The target was a HicB family antitoxin from a type II toxin-antitoxin system of Chitinophaga, or possibly one domain of that protein. Its site was a mostly helical surface, with some strand and loop residues, where hydrophobic side chains lay among charged ones.

Target sequence: MENSVVKKKPKARKPKRSKAYLFSPKVINGKDRQYVFNFPLLSVMTKENGQYMIENDMLAIIGVGRTRAEVAQDFADVFDDIYQWYNELPEDQLTPKMLRTKTILNNTIKSVIVAP

Starting binder, a nanobody of 123 residues: DVQLVESGGGLVQPGGSLRLSCAASGFTFSRYNMGWFRQAPGKEREFIGGIFYVEDDTYYAVSVKGRFTISRDNSKNTLYLQMNSLRPEDTAVYYCAALKGARLEDIGGYDYWGQGTLVTVSS

All structures were computer models, and all effects on binding were predicted from them rather than measured. Numbering runs sequentially along each chain and follows no antibody scheme.

In the first variant, p.Glu55Asn + p.Tyr59His + p.Gly108Glu, two of the nanobody's binding loops changed. In CDR2, Glu55 had lain against target Ala60 and formed a salt bridge with target Lys97, while Tyr59 had rested on target Gln93. Gly108, in CDR3, had no regular partner. The result was a tighter predicted binder than the starting design, and it became the current lead. Asn55 only grazed target Ala60, Tyr86 and Lys97, and neither His59 nor Glu108 made lasting contact, so the contacts did not explain the gain.

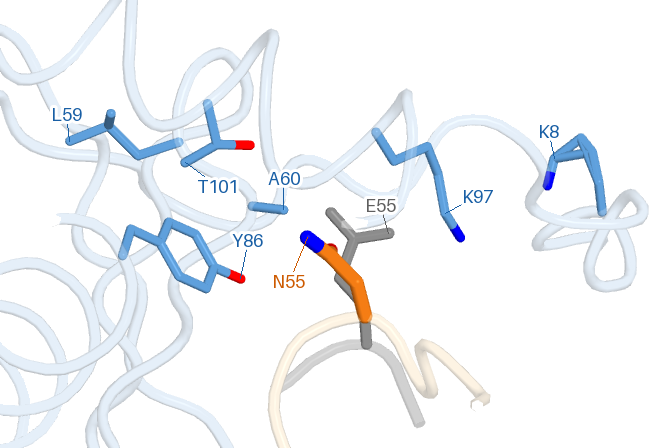
The p.Glu55Asn substitution near target Ala60, Tyr86 and Lys97, with the old side chain gray, the new one orange and target residues blue. Only one of the repeated predictions is pictured each time, with dashes for its possible hydrogen bonds; the description keeps to bonds found in a majority of the models.

With p.Asn55Tyr + p.Asp57Trp + p.Gly101Arg, three larger side chains entered the binder. Asp57 had paired with target Lys97 and leaned on Met98; Asn55 had only its glancing contacts, and Gly101 had brushed target Trp85. Predicted binding worsened greatly. The variant could not be placed reliably on the target. Added bulk or the loss of the Asp57 charge may have been responsible.

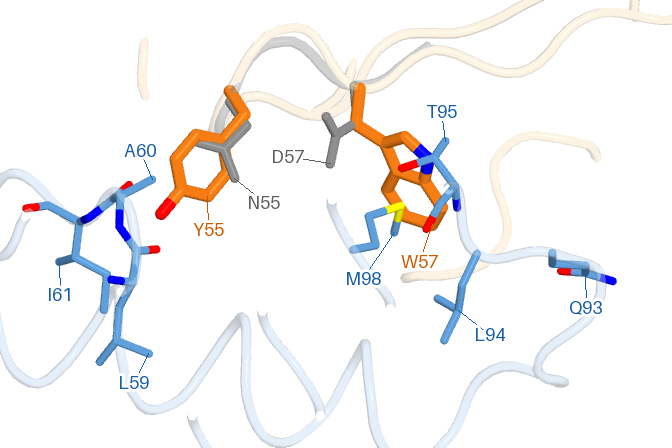
The p.Asn55Tyr + p.Asp57Trp substitutions, overlaid on the earlier pose, near target Ala60, Gln93 and Met98.

The pair p.Tyr53Ala + p.Asp57Asn neutralized that same aspartate and removed the ring of Tyr53, which had contacted target Val78 and Trp85 and hydrogen-bonded to Asp81. For this variant, the computed strength of binding shrank sharply, and no dependable pose emerged. Alanine cannot supply a tyrosine's surface or hydroxyl, and asparagine cannot form a salt bridge, so either substitution could have been costly.

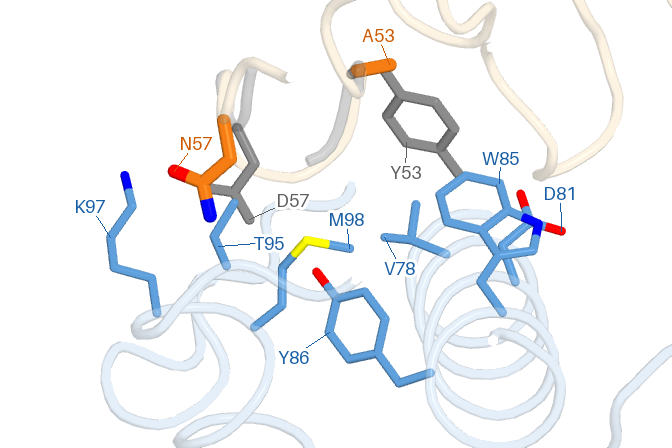
The p.Tyr53Ala + p.Asp57Asn substitutions, overlaid on the earlier pose, with target Asp81, Trp85 and Lys97.

In p.Tyr53His + p.Asp57Gln, the binder's partner for target Asp81 kept a polar ring, while its partner for target Lys97 became a longer, neutral amide. The variant showed much poorer predicted binding. Its placement was uncertain, but a smaller ring at position 53 was apparently insufficient, at least when the charge at position 57 was also gone.

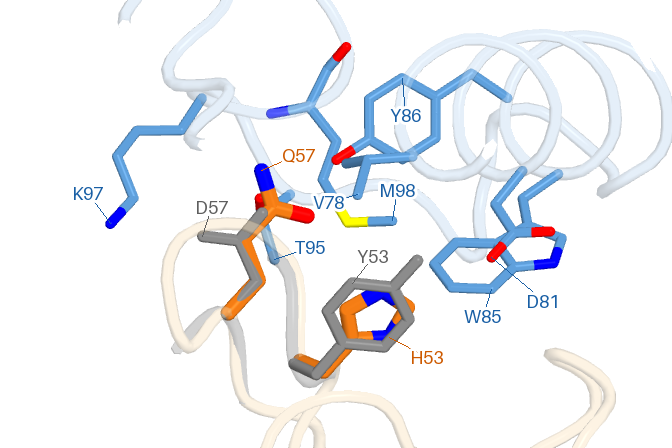
The p.Tyr53His + p.Asp57Gln substitutions, overlaid on the earlier pose, with target Val78, Asp81 and Lys97.

The variant p.Asp57Asn + p.Lys100Tyr left Tyr53 intact. It altered the aspartate facing target Lys97 and a CDR3 lysine that had lightly touched target Asp81 and Trp85. These substitutions left the nanobody a far weaker binder in the model, with no trustworthy pose. Removal of Asp57 was common to this and the previous three losses, which suggested that its carboxylate mattered, although it had always changed alongside something else.

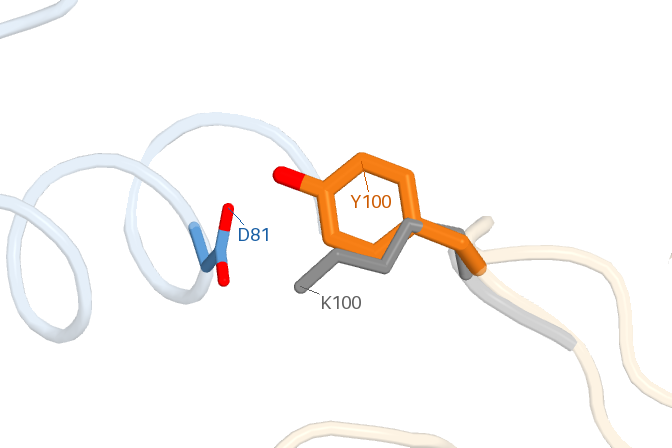
The p.Lys100Tyr substitution, overlaid on the earlier pose, beside target Asp81.

A single substitution, p.Glu105Arg, reversed the charge of a CDR3 residue that had no sustained contact with the target. The resulting nanobody was predicted to bind much more loosely than the current lead. Arg105 found no partner either, so direct contacts offered no explanation. An effect on loop shape or longer-range electrostatics was possible.

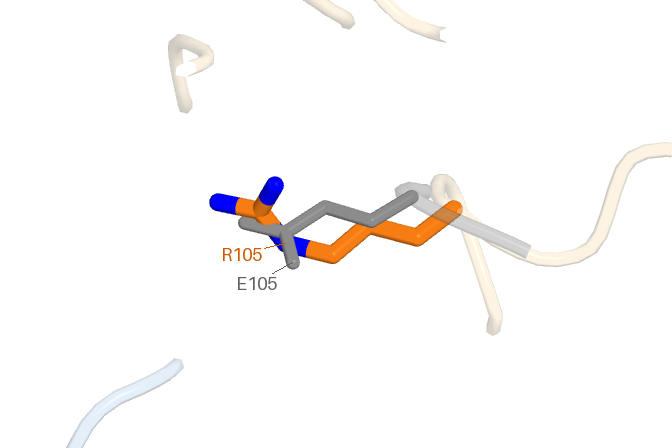
The p.Glu105Arg substitution, with no target residue near enough to draw.

Next came p.Asn33Ser + p.Ile107Pro. Asn33, in CDR1, had rested against target Trp85, whereas Ile107, in CDR3, had made no consistent contact. Predicted binding improved greatly, and this variant became the current lead.

Neither new residue steadily touched the target, but the pose shifted. Binder Phe52 gained contacts with target Asp81 and Ile82, and binder Asn55 formed a hydrogen bond to target Tyr86. In exchange, binder Phe52, Tyr53 and Ala102 lost contact with target Met98, Trp85 and Leu89, respectively. The smaller serine may have let CDR2 settle differently, or proline may have stiffened CDR3; their contributions could not be separated.

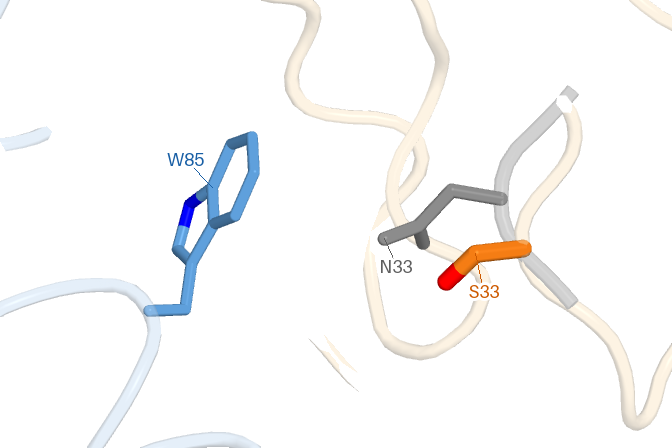
The p.Asn33Ser substitution beside target Trp85.

The substitutions p.Val54Met + p.Ala102Tyr enlarged two small binder residues. Val54 had nestled against target Val78 and Ile82, and Ala102 against target Asp81 and Trp85. The expected strength of binding fell steeply, and the model gave no reliable arrangement. Crowding was a plausible cause, since both short side chains had already reached the target.

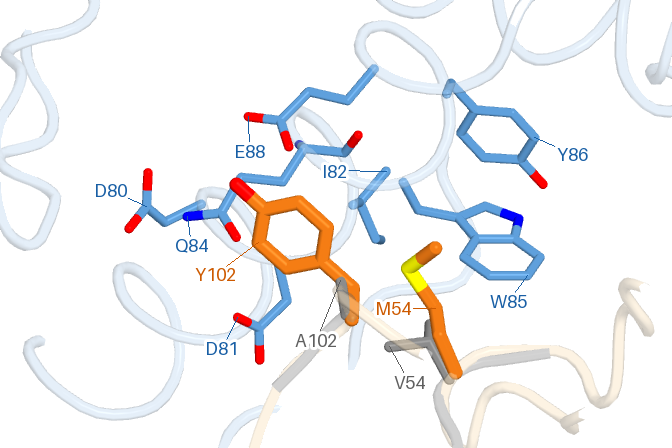
The p.Val54Met + p.Ala102Tyr substitutions, overlaid on the earlier pose, with target Asp81, Ile82 and Trp85.

With p.Tyr53Arg, a positive side chain replaced the ring that lay against target Asp81 and hydrogen-bonded to it. The variant showed poorer predicted binding and adopted a different pose. Arg53 formed salt bridges with the target's own Glu55 and Asp57, packed against that glutamate and target Ile62, and hydrogen-bonded to the backbone of target Ile61. Arginine might have seemed a natural partner for Asp81, but it apparently favored another acidic patch, in a less favorable complex.

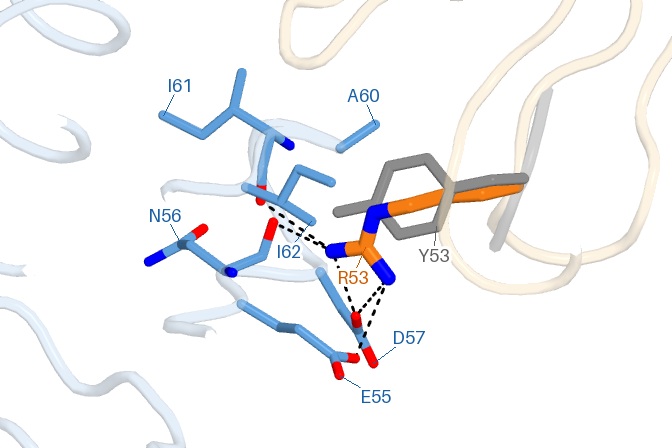
The p.Tyr53Arg substitution near target Glu55, Asp57, Ile61 and Ile62, with the old binder overlaid on the new pose.

In p.Tyr53Phe + p.Arg103Tyr, the binder gave up the hydroxyl directed at target Asp81, together with an arginine that had paired with target Glu88 while lying near the like charge of target Arg33. This left it a much weaker predicted binder, without a well-defined pose. Losing the hydrogen bond, the salt bridge or both probably outweighed any relief of repulsion.

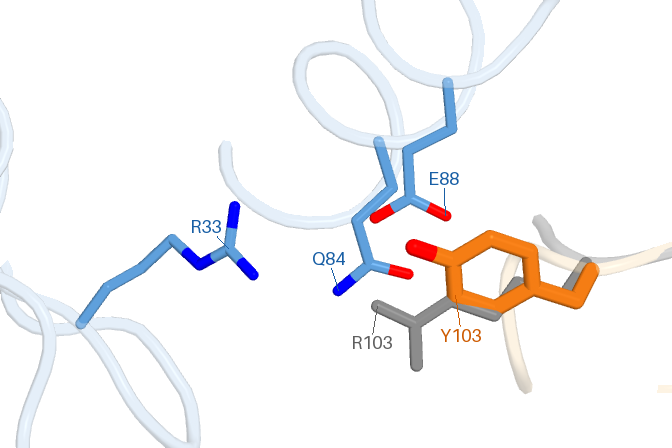
The p.Arg103Tyr substitution, overlaid on the earlier pose, with target Arg33, Gln84 and Glu88.

The substitution p.Leu99Lys placed a charge in CDR3 where leucine had made no stable target contact. The result was a tighter predicted binder than the current lead, which it replaced. Lys99 made no stable contact either, leaving the gain unexplained at the interface. Distant attraction to the site's acidic residues or a change in loop conformation may have contributed.

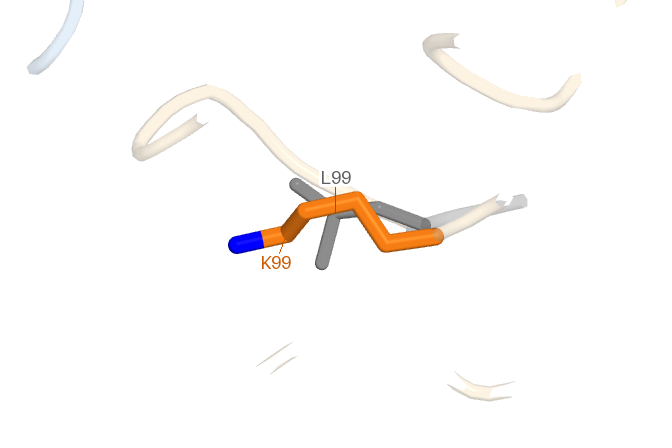
The p.Leu99Lys substitution, with no target residue within drawing distance.

The pair p.Phe52Lys + p.Val54Ile altered hydrophobic residues of CDR2. Phe52 had contacted target Asp81, Ile82 and Trp85, and Val54 had contacted target Val78 and Ile82. Modelled binding worsened greatly, and the new contacts could not be assigned with confidence. Lysine was probably a poor replacement for a flat ring against Ile82 and Trp85, although the larger isoleucine may also have interfered.

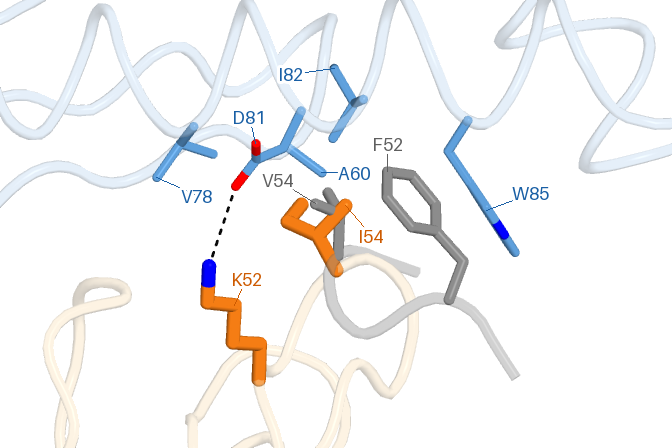
The p.Phe52Lys + p.Val54Ile substitutions with target Val78, Asp81, Ile82 and Trp85.

The variant p.Val54Ile + p.His59Tyr + p.Ala102Ser again enlarged the valine facing target Val78 and Ile82. By this stage, binder His59 lay against target Trp85 and Leu89 and hydrogen-bonded to Gln93, while binder Ala102 touched target Asp81, Gln84 and Trp85. The predicted strength of binding shrank markedly. Ile54 kept the valine's partners, but Tyr59 only rested on Gln93, and Ser102 retained only Trp85. The thinner packing suggested that histidine, alanine or both fitted this pose better, without clearing isoleucine of blame.

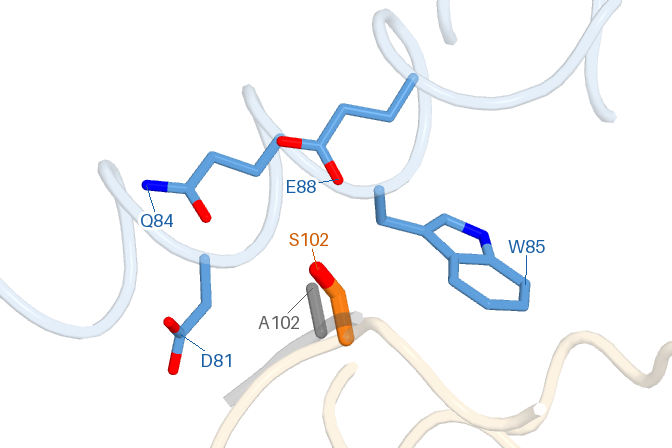
The p.Ala102Ser substitution with target Asp81, Gln84, Trp85 and Glu88.

In p.Phe52Arg + p.Gly101Ile, arginine replaced the ring lying against target Asp81, Ile82 and Trp85, and isoleucine replaced a glycine that had skimmed Asp81. The variant showed far poorer computed binding. Arg52 kept only Trp85, while Ile101 pressed on Asp81. Binder Tyr53 traded its packing on target Asp81 for Val78, and binder Arg31 reached target Val64. Binder Asn55 lost its hydrogen bond to target Tyr86, and binder Asp57 its contact with target Met98. Both positively charged replacements of Phe52 thus accompanied large losses, consistent with a preference for a hydrophobic ring, though neither was tested alone.

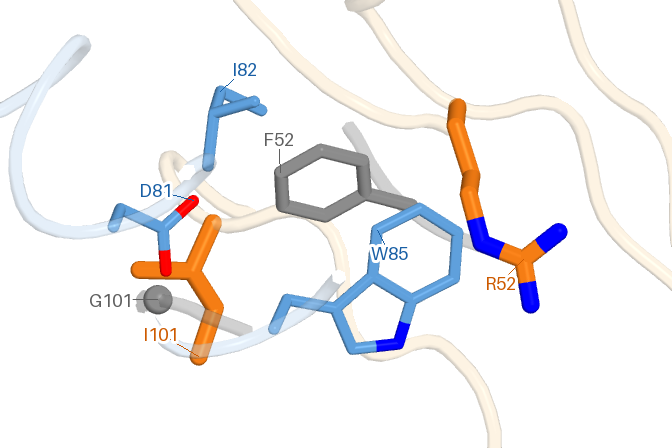
The p.Phe52Arg + p.Gly101Ile substitutions with target Asp81, Ile82 and Trp85.

Two charged binder residues became aromatic in p.Asp57Trp + p.Arg103Phe. In the current lead, Asp57 touched target Trp85 and Met98 and hydrogen-bonded to Tyr86; Arg103 lay along target Gln84 and paired with Glu88. The substitutions left a far weaker predicted binder, in a shifted pose. Trp57 contacted target Trp85, Leu89 and Met98, and Phe103 merely rested on Glu88. Both binder positions 55 and 57 lost their hydrogen bonds to Tyr86, and binder His59 lost Trp85 and Leu89. Tryptophan seemed to have displaced its neighbor, and the new packing probably failed to repay the lost polar bonds.

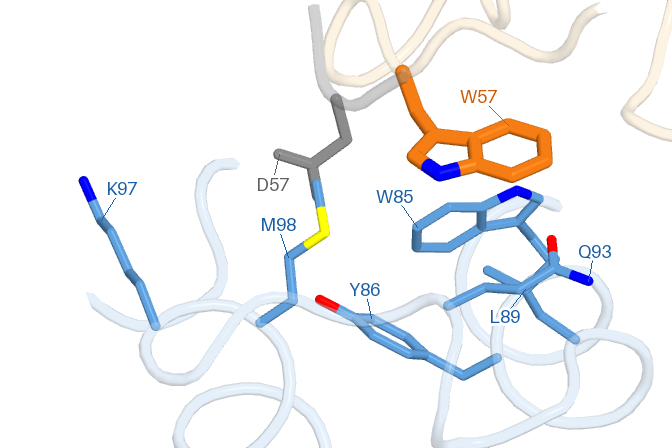
The p.Asp57Trp substitution with target Trp85, Tyr86, Leu89 and Met98.

The variant p.Arg31His + p.Ala102Ile changed the CDR1 arginine that formed a salt bridge with target Asp74 and the alanine seated against target Asp81, Gln84 and Trp85. It was predicted to be a much looser binder than the current lead, and its position on the target was unresolved. Histidine, shorter and mostly neutral, was unlikely to preserve the salt bridge, and isoleucine may have been too large for position 102.

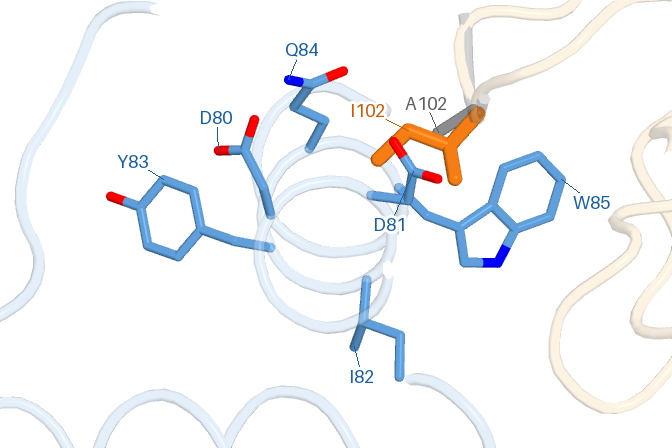
The p.Ala102Ile substitution, overlaid on the earlier pose, with target Asp81, Gln84 and Trp85.

In p.Thr58Asn + p.Leu104Asn, amides replaced a threonine that had grazed target Trp85 and Met98 and a leucine that had packed against Trp85. Predicted binding worsened greatly. Asn58 still grazed Trp85, but Asn104 had no lasting contact. Binder Arg103 moved onto Trp85 and lost its salt bridge to target Glu88, while binder His59 lost its hydrogen bond to target Gln93. The leucine may have both covered the tryptophan and helped position its neighbor, although a role for Thr58 could not be excluded.

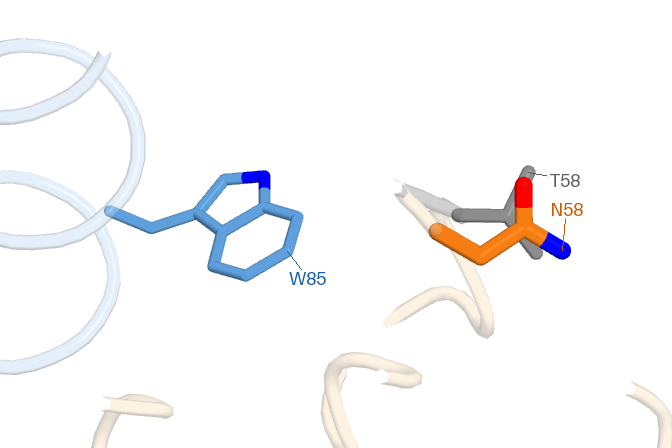
The p.Thr58Asn substitution beside target Trp85.

The best design overall carried p.Asn33Ser + p.Glu55Asn + p.Tyr59His + p.Leu99Lys + p.Ile107Pro + p.Gly108Glu. It was predicted to bind far better than the starting nanobody, and its interface was modelled with confidence.

Final sequence: DVQLVESGGGLVQPGGSLRLSCAASGFTFSRYSMGWFRQAPGKEREFIGGIFYVNDDTHYAVSVKGRFTISRDNSKNTLYLQMNSLRPEDTAVYYCAAKKGARLEDPEGYDYWGQGTLVTVSS

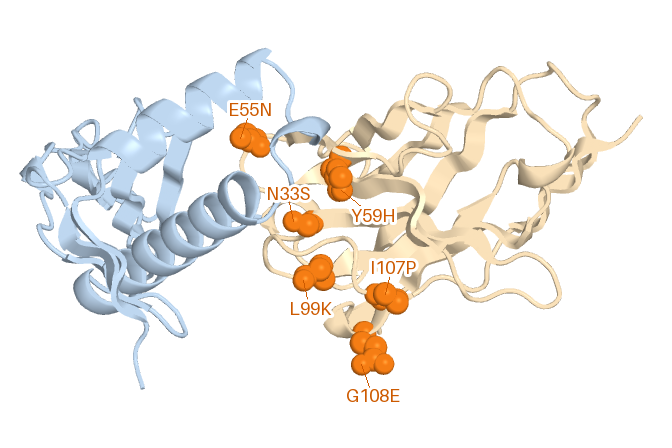
The final complex, with the target pale blue, the binder pale orange and side chains that differ from the start shown as orange spheres.

Taken together, the predictions favored a binder that surrounded target Trp85 with Phe52, Asp57 and His59 from CDR2 and Ala102 and Leu104 from CDR3. They pointed to a hydrophobic ring at binder position 52, a compact valine at 54 against target Val78 and Ile82, a small nonpolar residue at 102 and a larger one at 104. Around this packing, they favored hydrogen bonds from binder Tyr53 to target Asp81, from binder Asn55 and Asp57 to target Tyr86, and from binder His59 to target Gln93. Binder Arg31 and Arg103 supplied salt bridges to target Asp74 and Glu88, respectively. Most of these preferences were inferred from combined substitutions.

The predictions argued against positive side chains at binder positions 52, 53 and 105, extra bulk at 54 or 102, and replacement of Asp57 or Arg103. They also favored keeping Lys99 and the Ser33 and Pro107 pair, which improved modelled binding without steadily touching the target.